Designing a minibinder against a Bacteroidota SCO family protein

Our target is an SCO family protein from Bacteroidota, or possibly one domain of it.

Target sequence: MKKTLFILCSILFIAFTACKNDSSKSSDEAIAYYCPMECEGDKTYDEPGSCPVCKMDLVPVETIAESERSADEISDLSIFNIKSTWTNQNGEDLQFEDLKGDVLVTVMIYTSCKAACPRLVADMRNIEERLSKSTKENVKMVLVSIDPKVDTPERLKAFAEENYMDKHPWLFLRSSEDNTREFAAVVAVNYMKISPIDFSHSNIITVFNDQGEMVFQQEGLGVNSDATVQNIEKAVAAIQ

We begin with this 76-residue minibinder: MRVIPEFDRADYPPEVRELLERIFGDAIPVRAVDADGTDYLVPPGRRRHVLQIAPDGTVRPVPRLPLAEYRRLRLV

A model of the two together, with the target as the first chain:
């Protein structure tokens, strides 16, 4: 009887030792390396070498020393460097800079889309439903038209009402063709007109923090949105 | 509205095509072209780098382009 208790204690002791390791230890203490094309996501290596997927040379993870930027200074990669004028579903003009201070969750759509865009709209609504009320106070869910000639402010308003997206946190934007191409390049959305009313386009939801820096992209239709929701919540928590 | 995402992997040498397949899979990248014919391929879901392809076929990862650079380039 006493020997069985001793064996159980030994197993528990080993389990505690194994659980003690820190799984997120420190890129701060040693140079870590990663694939510059992020072929393996956030995976890092302790030494120089080649990516096992694309064969490109691994690059060192940059230190955070560049984070000396003031609260008023924005990154060169920030969406708030877009100075073009956009029109919302109510016919009101704005610039992306007017949205500074909110976390932005963006998708590109067009209202004539009968296939992919109903799914993208559903994905955006599912993400919104998963956010707490307090989180949503600092979030805008932004749908940007790729077809601005057809997607007038009135048409976007009707689309918003039909999809129950006519109140906070929902925002619909359109601009010129050139301004649309610039935004699409920023979010890595490819699109091409394939008929008078249809486009082939990338299915991408993008999260920007309150300073307009891209922090996450979800690719595909009807995919699990856990990582997207987590990145929105993290970005809102960081606003402080 | 004009979007010309003319991206065809057959336009590149075989070794570059293999690399593009590994990096982009089925995704069609945004393509921006410099005046000297250098291509910049913007991968979705990657925050740090874009793929630069020089006219001689040299391929490099370069930092993600600031917005000022996209205004200088021709979006295809």

The site has several parts. On one side, target loops present Tyr34, Pro36, Met37, Glu38, Cys54 and Met56. On another, the stretch from Asp76 to Ile82 joins a helix bearing Ala185 and Val186, which leads on to Asn190. A strand carrying Gln217 and Glu219 also meets the binder. Nothing here comes from a binding experiment; every structure and every effect is predicted.

Round 1. We swap Arg22→Phe in the binder's first helix, and predicted affinity is lower. The arginine lies against target Val53 and Cys54, whereas the phenylalanine only grazes Val53, and binder Ile23 loses Cys54 too. A flexible chain probably follows this loop better than a rigid ring. We keep the starting design.

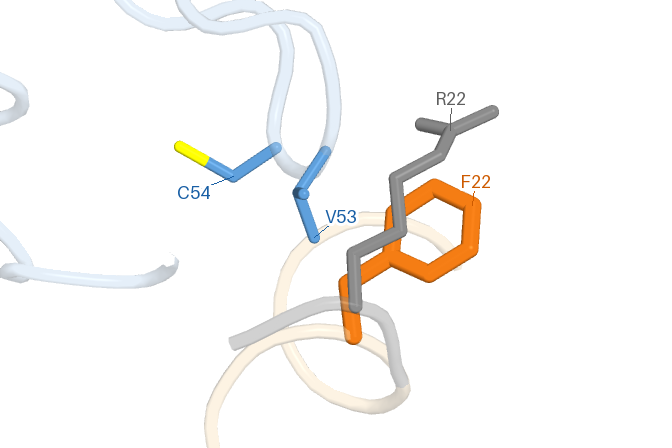
Arg22→Phe, with the old side chain gray, the new one orange, and target Val53 and Cys54 blue. Here and below, any dashes link polar atoms that lie close in one sampled model; only those that persist from model to model count as bonds in the text.

Round 2. Arg22→Lys/Arg48→Met/Leu67→Gln/Leu75→Val is predicted to impair binding severely, and we discard it. The binder cannot be placed reliably, so we have only the old contacts to go on. Its Leu67 sits against target Asn81, Ile82 and Val186, a largely greasy patch that may suit glutamine poorly, but any of the four swaps could contribute.

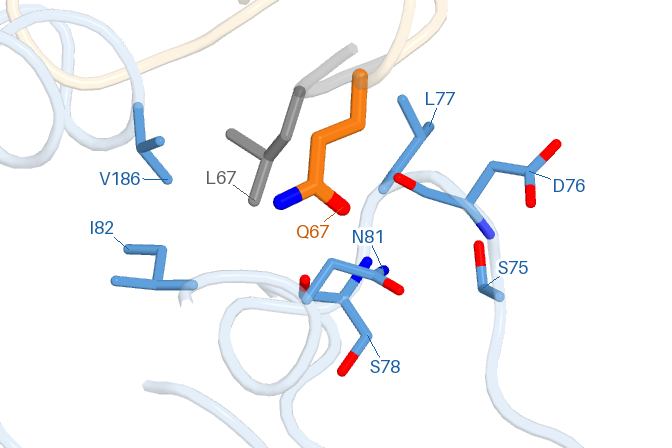
Leu67→Gln, laid onto the earlier design's pose, near target Asn81, Ile82 and Val186.

Round 3. With Ile23→Val/Val42→Ile, predicted affinity is higher. In the first helix, the smaller valine still reaches target Met37 and Cys54. In the second strand, isoleucine only brushes target Ala185 and Ala188, where valine rested on Ala188. Elsewhere, binder Ile28 trades packing for a backbone hydrogen bond to target Asn190, and binder Tyr70 gains target Val186. The benefit may come from this subtle resettling, and the pair gives us the best design so far.

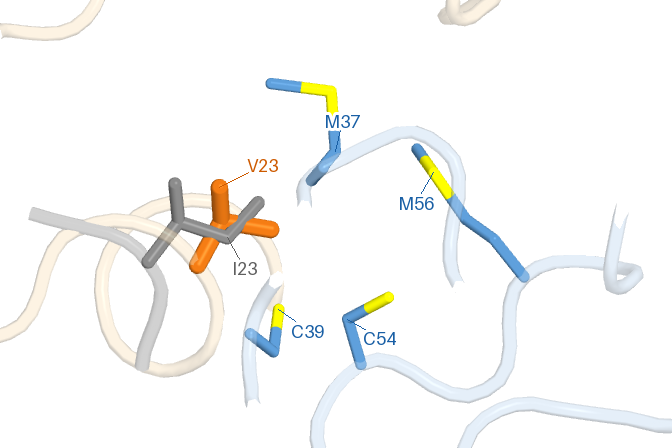
Ile23→Val beside target Met37, Cys54 and Met56.

Round 4. Next comes Arg48→Glu/Leu51→Phe/Arg64→Thr/Ala68→Met, for which predicted affinity is far lower. Binder loop position 48 gains a hydrogen bond to target Tyr34 but loses its backbone bond to Glu38, and binder His49 loses its bond to target Pro36. The other three positions keep their partners. An acid placed near target Glu38 is a plausible culprit, though it is not tested alone. We keep none of these.

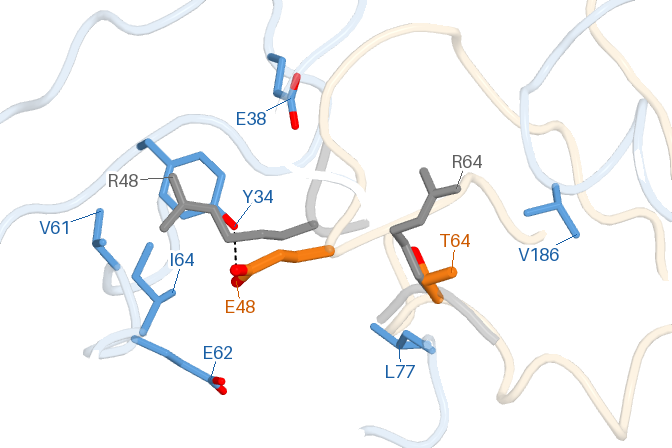
Arg48→Glu and Arg64→Thr with target Tyr34, Glu38 and Leu77.

Round 5. Val30→Ile/Pro66→Trp/Tyr70→Asn/Arg71→Gln is predicted to impair binding greatly and is dropped. Position 30, in the binder's first strand, leaves target Ala185 and Ala188 for Asn190. Binder Trp66 lets go of target Asp76, binder Asn70 loses target Ala185 and Val186, and the whole binder shifts. Lost nonpolar cover over the target helix may explain much of this.

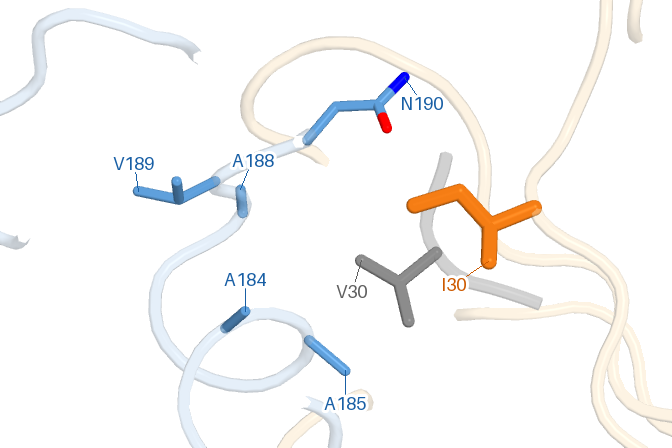
Val30→Ile near target Ala185, Ala188 and Asn190.

Round 6. For Pro44→Tyr/Pro61→Ser/Arg64→Phe/Pro66→His, predicted affinity is much lower. The tyrosine moves from target Glu219 to Ala188 and Ile204, and the phenylalanine from target Leu77 to Val186. The serine gives up target Met56, and the histidine target Asp76. Removing three prolines may also loosen the backbone. The best design so far stands.

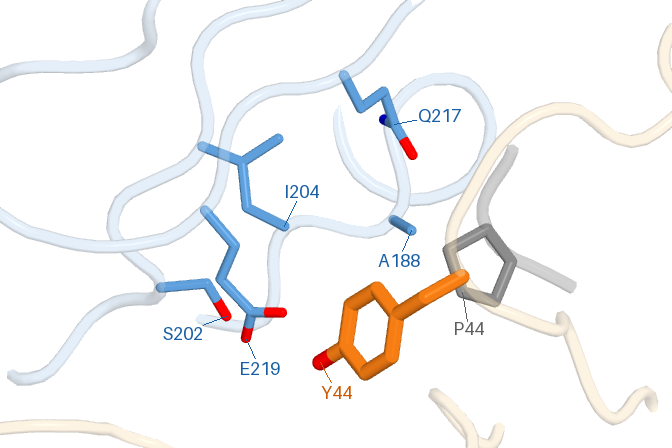
Pro44→Tyr among target Ala188, Ile204 and Glu219.

Round 7. We try Arg2→Ile/Glu6→Asp/His49→Ala/Leu75→Ala, which is predicted to impair binding, so we set it aside. In the binder's third strand, Ala49 contacts target Met37 and Glu38 but cannot make histidine's hydrogen bond to the Pro36 backbone. Binder Ala75 no longer reaches the target helix, and Asp6 only skims target Met192. Position 2 has no lasting contact either way.

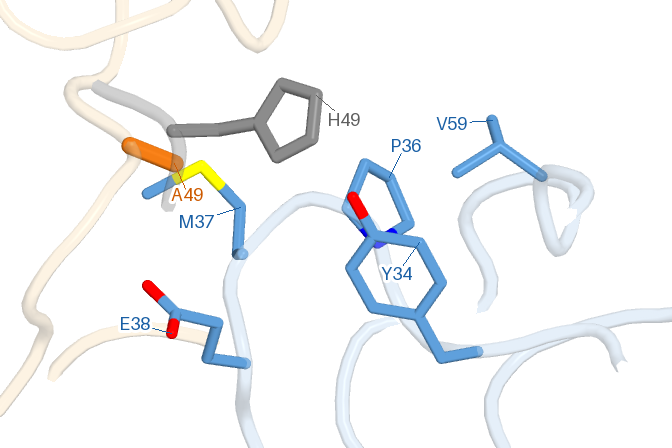
His49→Ala beside target Pro36, Met37 and Glu38.

Round 8. Leu67→Tyr, in the second helix, leaves predicted affinity about the same. The backbone hydrogen bond to target Asp76 survives, as does packing against Leu77, Ile82 and Val186. The ring also reaches target Ser78 and Ile79, but touching more brings no evident benefit, so leucine stays.

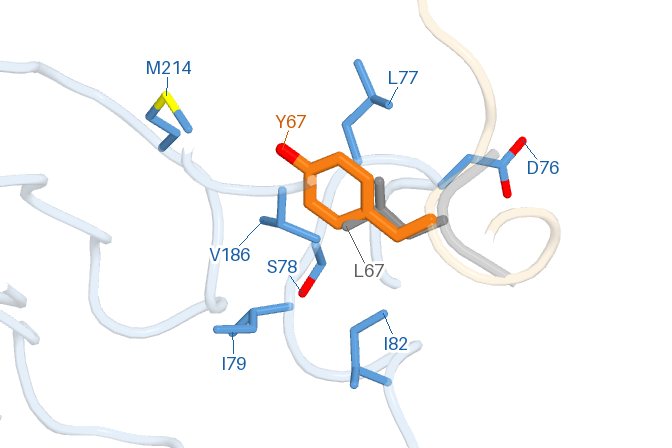
Leu67→Tyr with target Asp76, Leu77, Ile79, Ile82 and Val186.

Round 9. The loop swap Pro29→Ala is predicted to impair binding. Proline's backbone hydrogen bond to target Asn190 fades to a light touch, although binder Ile28 now leans on that residue. The ring probably holds the backbone in position for the bond, and we retain it.

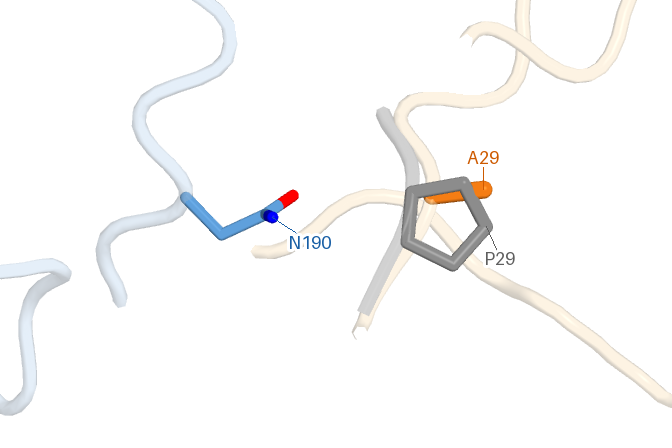
Pro29→Ala next to target Asn190.

Round 10. With Glu6→Asp/His49→Ala/Leu67→Gly/Arg71→Leu, predicted affinity is far lower, and we reject the set. No trustworthy arrangement of the complex emerges. The first two swaps recur from round 7, while glycine removes the side chain that covers target Leu77, Ile82 and Val186 and may weaken the binder's helix. We cannot separate these effects.

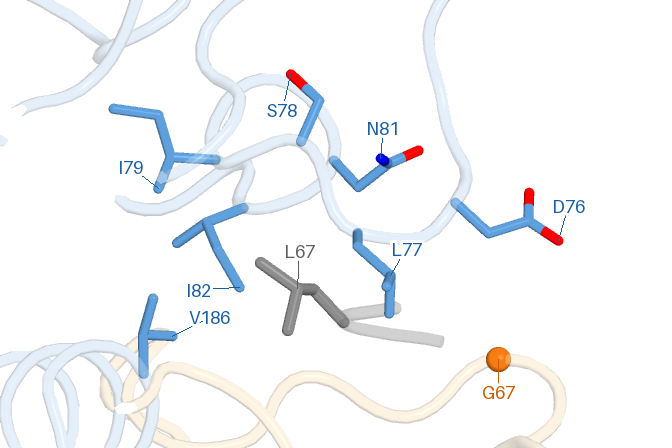
Leu67→Gly, superimposed on the earlier design's pose, near target Leu77, Ile82 and Val186.

Round 11. Leu67→Ile is predicted to leave binding essentially unchanged. Isoleucine keeps the backbone bond to target Asp76 and the packing on Leu77 and Val186, while exchanging Ile82 for Ser78 and Asn81. Taken with tyrosine, this suggests that the patch accepts bulky hydrophobic groups of several shapes. We stay with leucine.

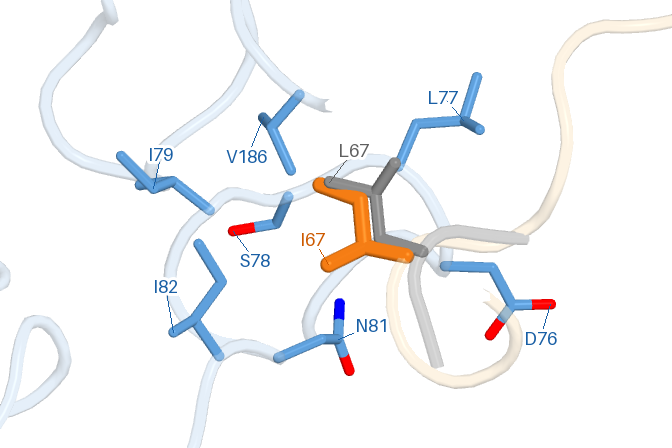
Leu67→Ile with target Asp76, Leu77, Asn81 and Val186.

Round 12. For Pro14→Arg/Pro44→Arg/Leu67→Pro/Tyr70→Pro, predicted affinity is lower. Binder Arg44 forms a salt bridge with target Glu219, and position 14 stays off the interface. Both new prolines, however, lose hold of the target, including Val186, and the binder shifts. They probably distort the second helix, hiding any value the salt bridge has. Nothing is carried forward.

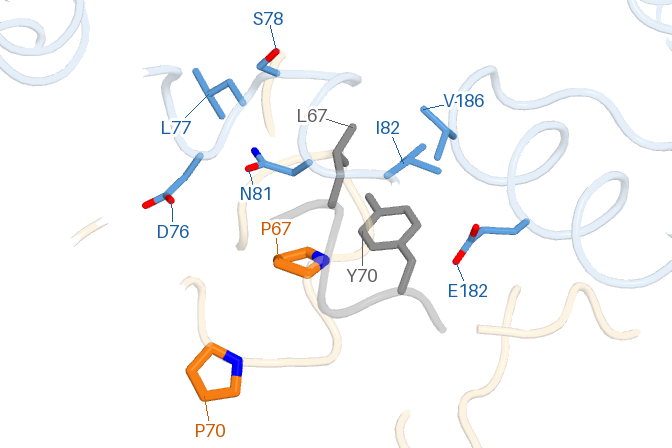
Leu67→Pro and Tyr70→Pro near target Asp76, Ile82 and Val186.

Round 13. Glu6→Phe, in the binder's opening loop, is predicted to improve binding. Glutamate meets only target Met192, while phenylalanine spreads across Asn190, Tyr191 and Met192. Binder Pro44 also picks up target Ala188. A broad nonpolar ring seems to suit this surface better than a carboxylate, and since the swap comes alone, we can credit it. It joins the best design so far.

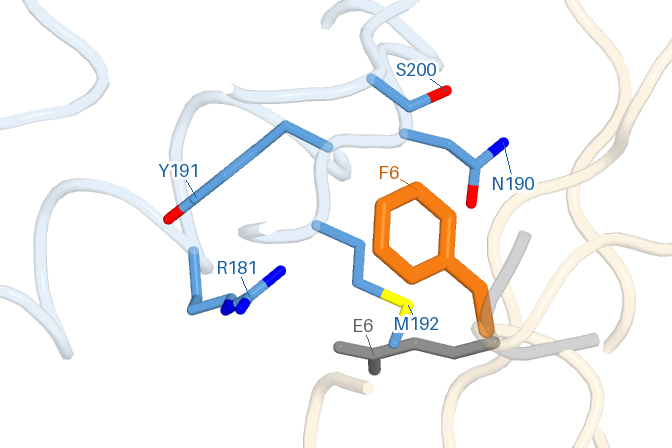
Glu6→Phe against target Asn190, Tyr191 and Met192.

Round 14. After Gly45→Thr/Leu75→Ala, predicted affinity hardly moves. The threonine keeps its loop's backbone bond to target Gln217 and adds packing there, while the alanine gives up target Arg181, Glu182 and Ala185. A gain may cancel a loss, or both may matter little. We do not adopt the pair.

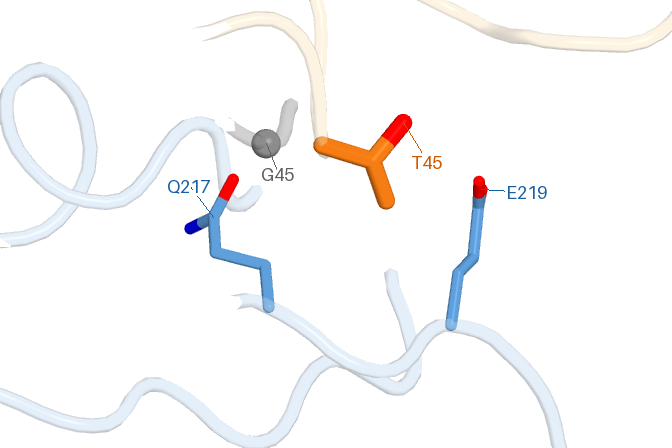
Gly45→Thr beside target Gln217 and Glu219.

Round 15. We make Ile4→Pro/Ile28→Gln/Gly45→Thr/Pro61→Val, and predicted affinity is higher. In the fourth strand, valine adds target Met37 to proline's partners, Pro36 and Met56, a sensible match for a nonpolar side chain. Threonine again settles against target Gln217, glutamine keeps the backbone bond to target Asn190, and the new proline just reaches target Met192. Binder Phe24 also gains target Met37. Fuller packing may be the reason, but no swap is isolated, and all four are kept.

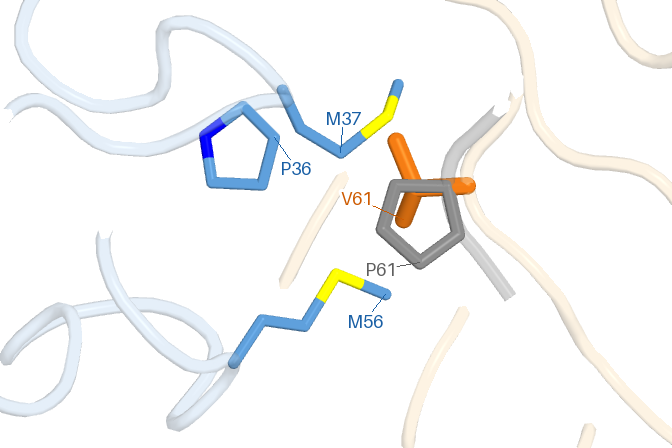
Pro61→Val with target Pro36, Met37 and Met56.

Round 16. Val30→Arg/Leu51→Phe is predicted to impair binding sharply and is not kept. The arginine hydrogen-bonds to the backbone of target Val189, but brings its positive charge close to target Arg181. The phenylalanine touches target Met37 as leucine does, yet binder Phe24 loses that contact, and binder Pro44 loses target Ala188 and Ile204. Repulsion, crowding or both could be responsible.

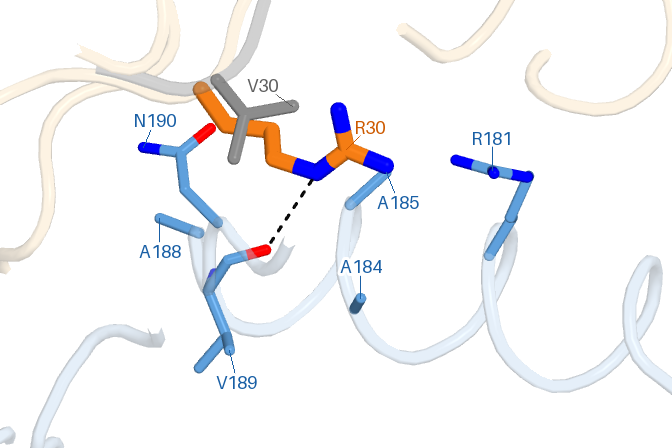
Val30→Arg near target Arg181, Ala185, Val189 and Asn190.

The overall best is the design from round 15, carrying Ile4→Pro/Glu6→Phe/Ile23→Val/Ile28→Gln/Val42→Ile/Gly45→Thr/Pro61→Val. Its predicted affinity is far higher than that of the start, and its interface is modelled with confidence.

Final sequence: MRVPPFFDRADYPPEVRELLERVFGDAQPVRAVDADGTDYLIPPTRRRHVLQIAPDGTVRVVPRLPLAEYRRLRLV

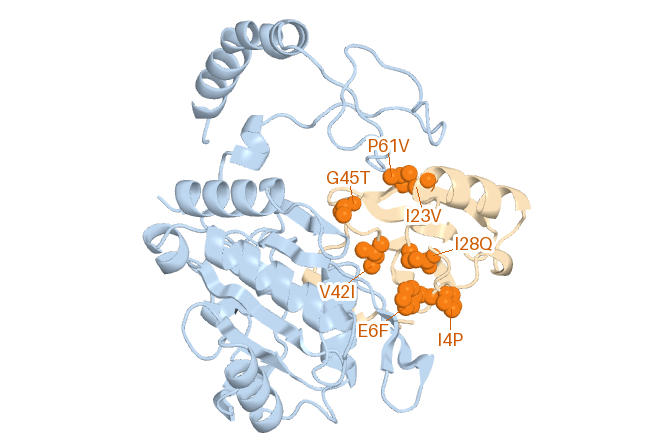
The final complex, with the target pale blue, the binder pale orange, and side chains that differ from the start as orange spheres.

So what does this target want? The predictions favor an aromatic ring at binder position 6, lying across target Asn190 to Met192, and a proline at 29, whose backbone bonds to target Asn190. Over the target's Met37, Cys54 and Met56, they favor nonpolar cover from binder Val23, Phe24, Leu51 and Val61, edged by Arg22. Binder residues 45 to 49 supply hydrogen bonds, largely through the backbone, with threonine facing target Gln217 and histidine facing target Pro36. Around the target helix, the favored design places a small nonpolar residue at 30, tyrosine at 70 and a bulky hydrophobic one at 67, where leucine, isoleucine and tyrosine do about equally well.

As for what to avoid, the predictions speak most directly against phenylalanine at binder position 22 and alanine at 29. With less certainty, because these swaps come in groups, they also disfavor a positive charge at 30, an acid at 48, alanine at 49, phenylalanine at 51, glutamine or glycine at 67, and prolines in the second helix.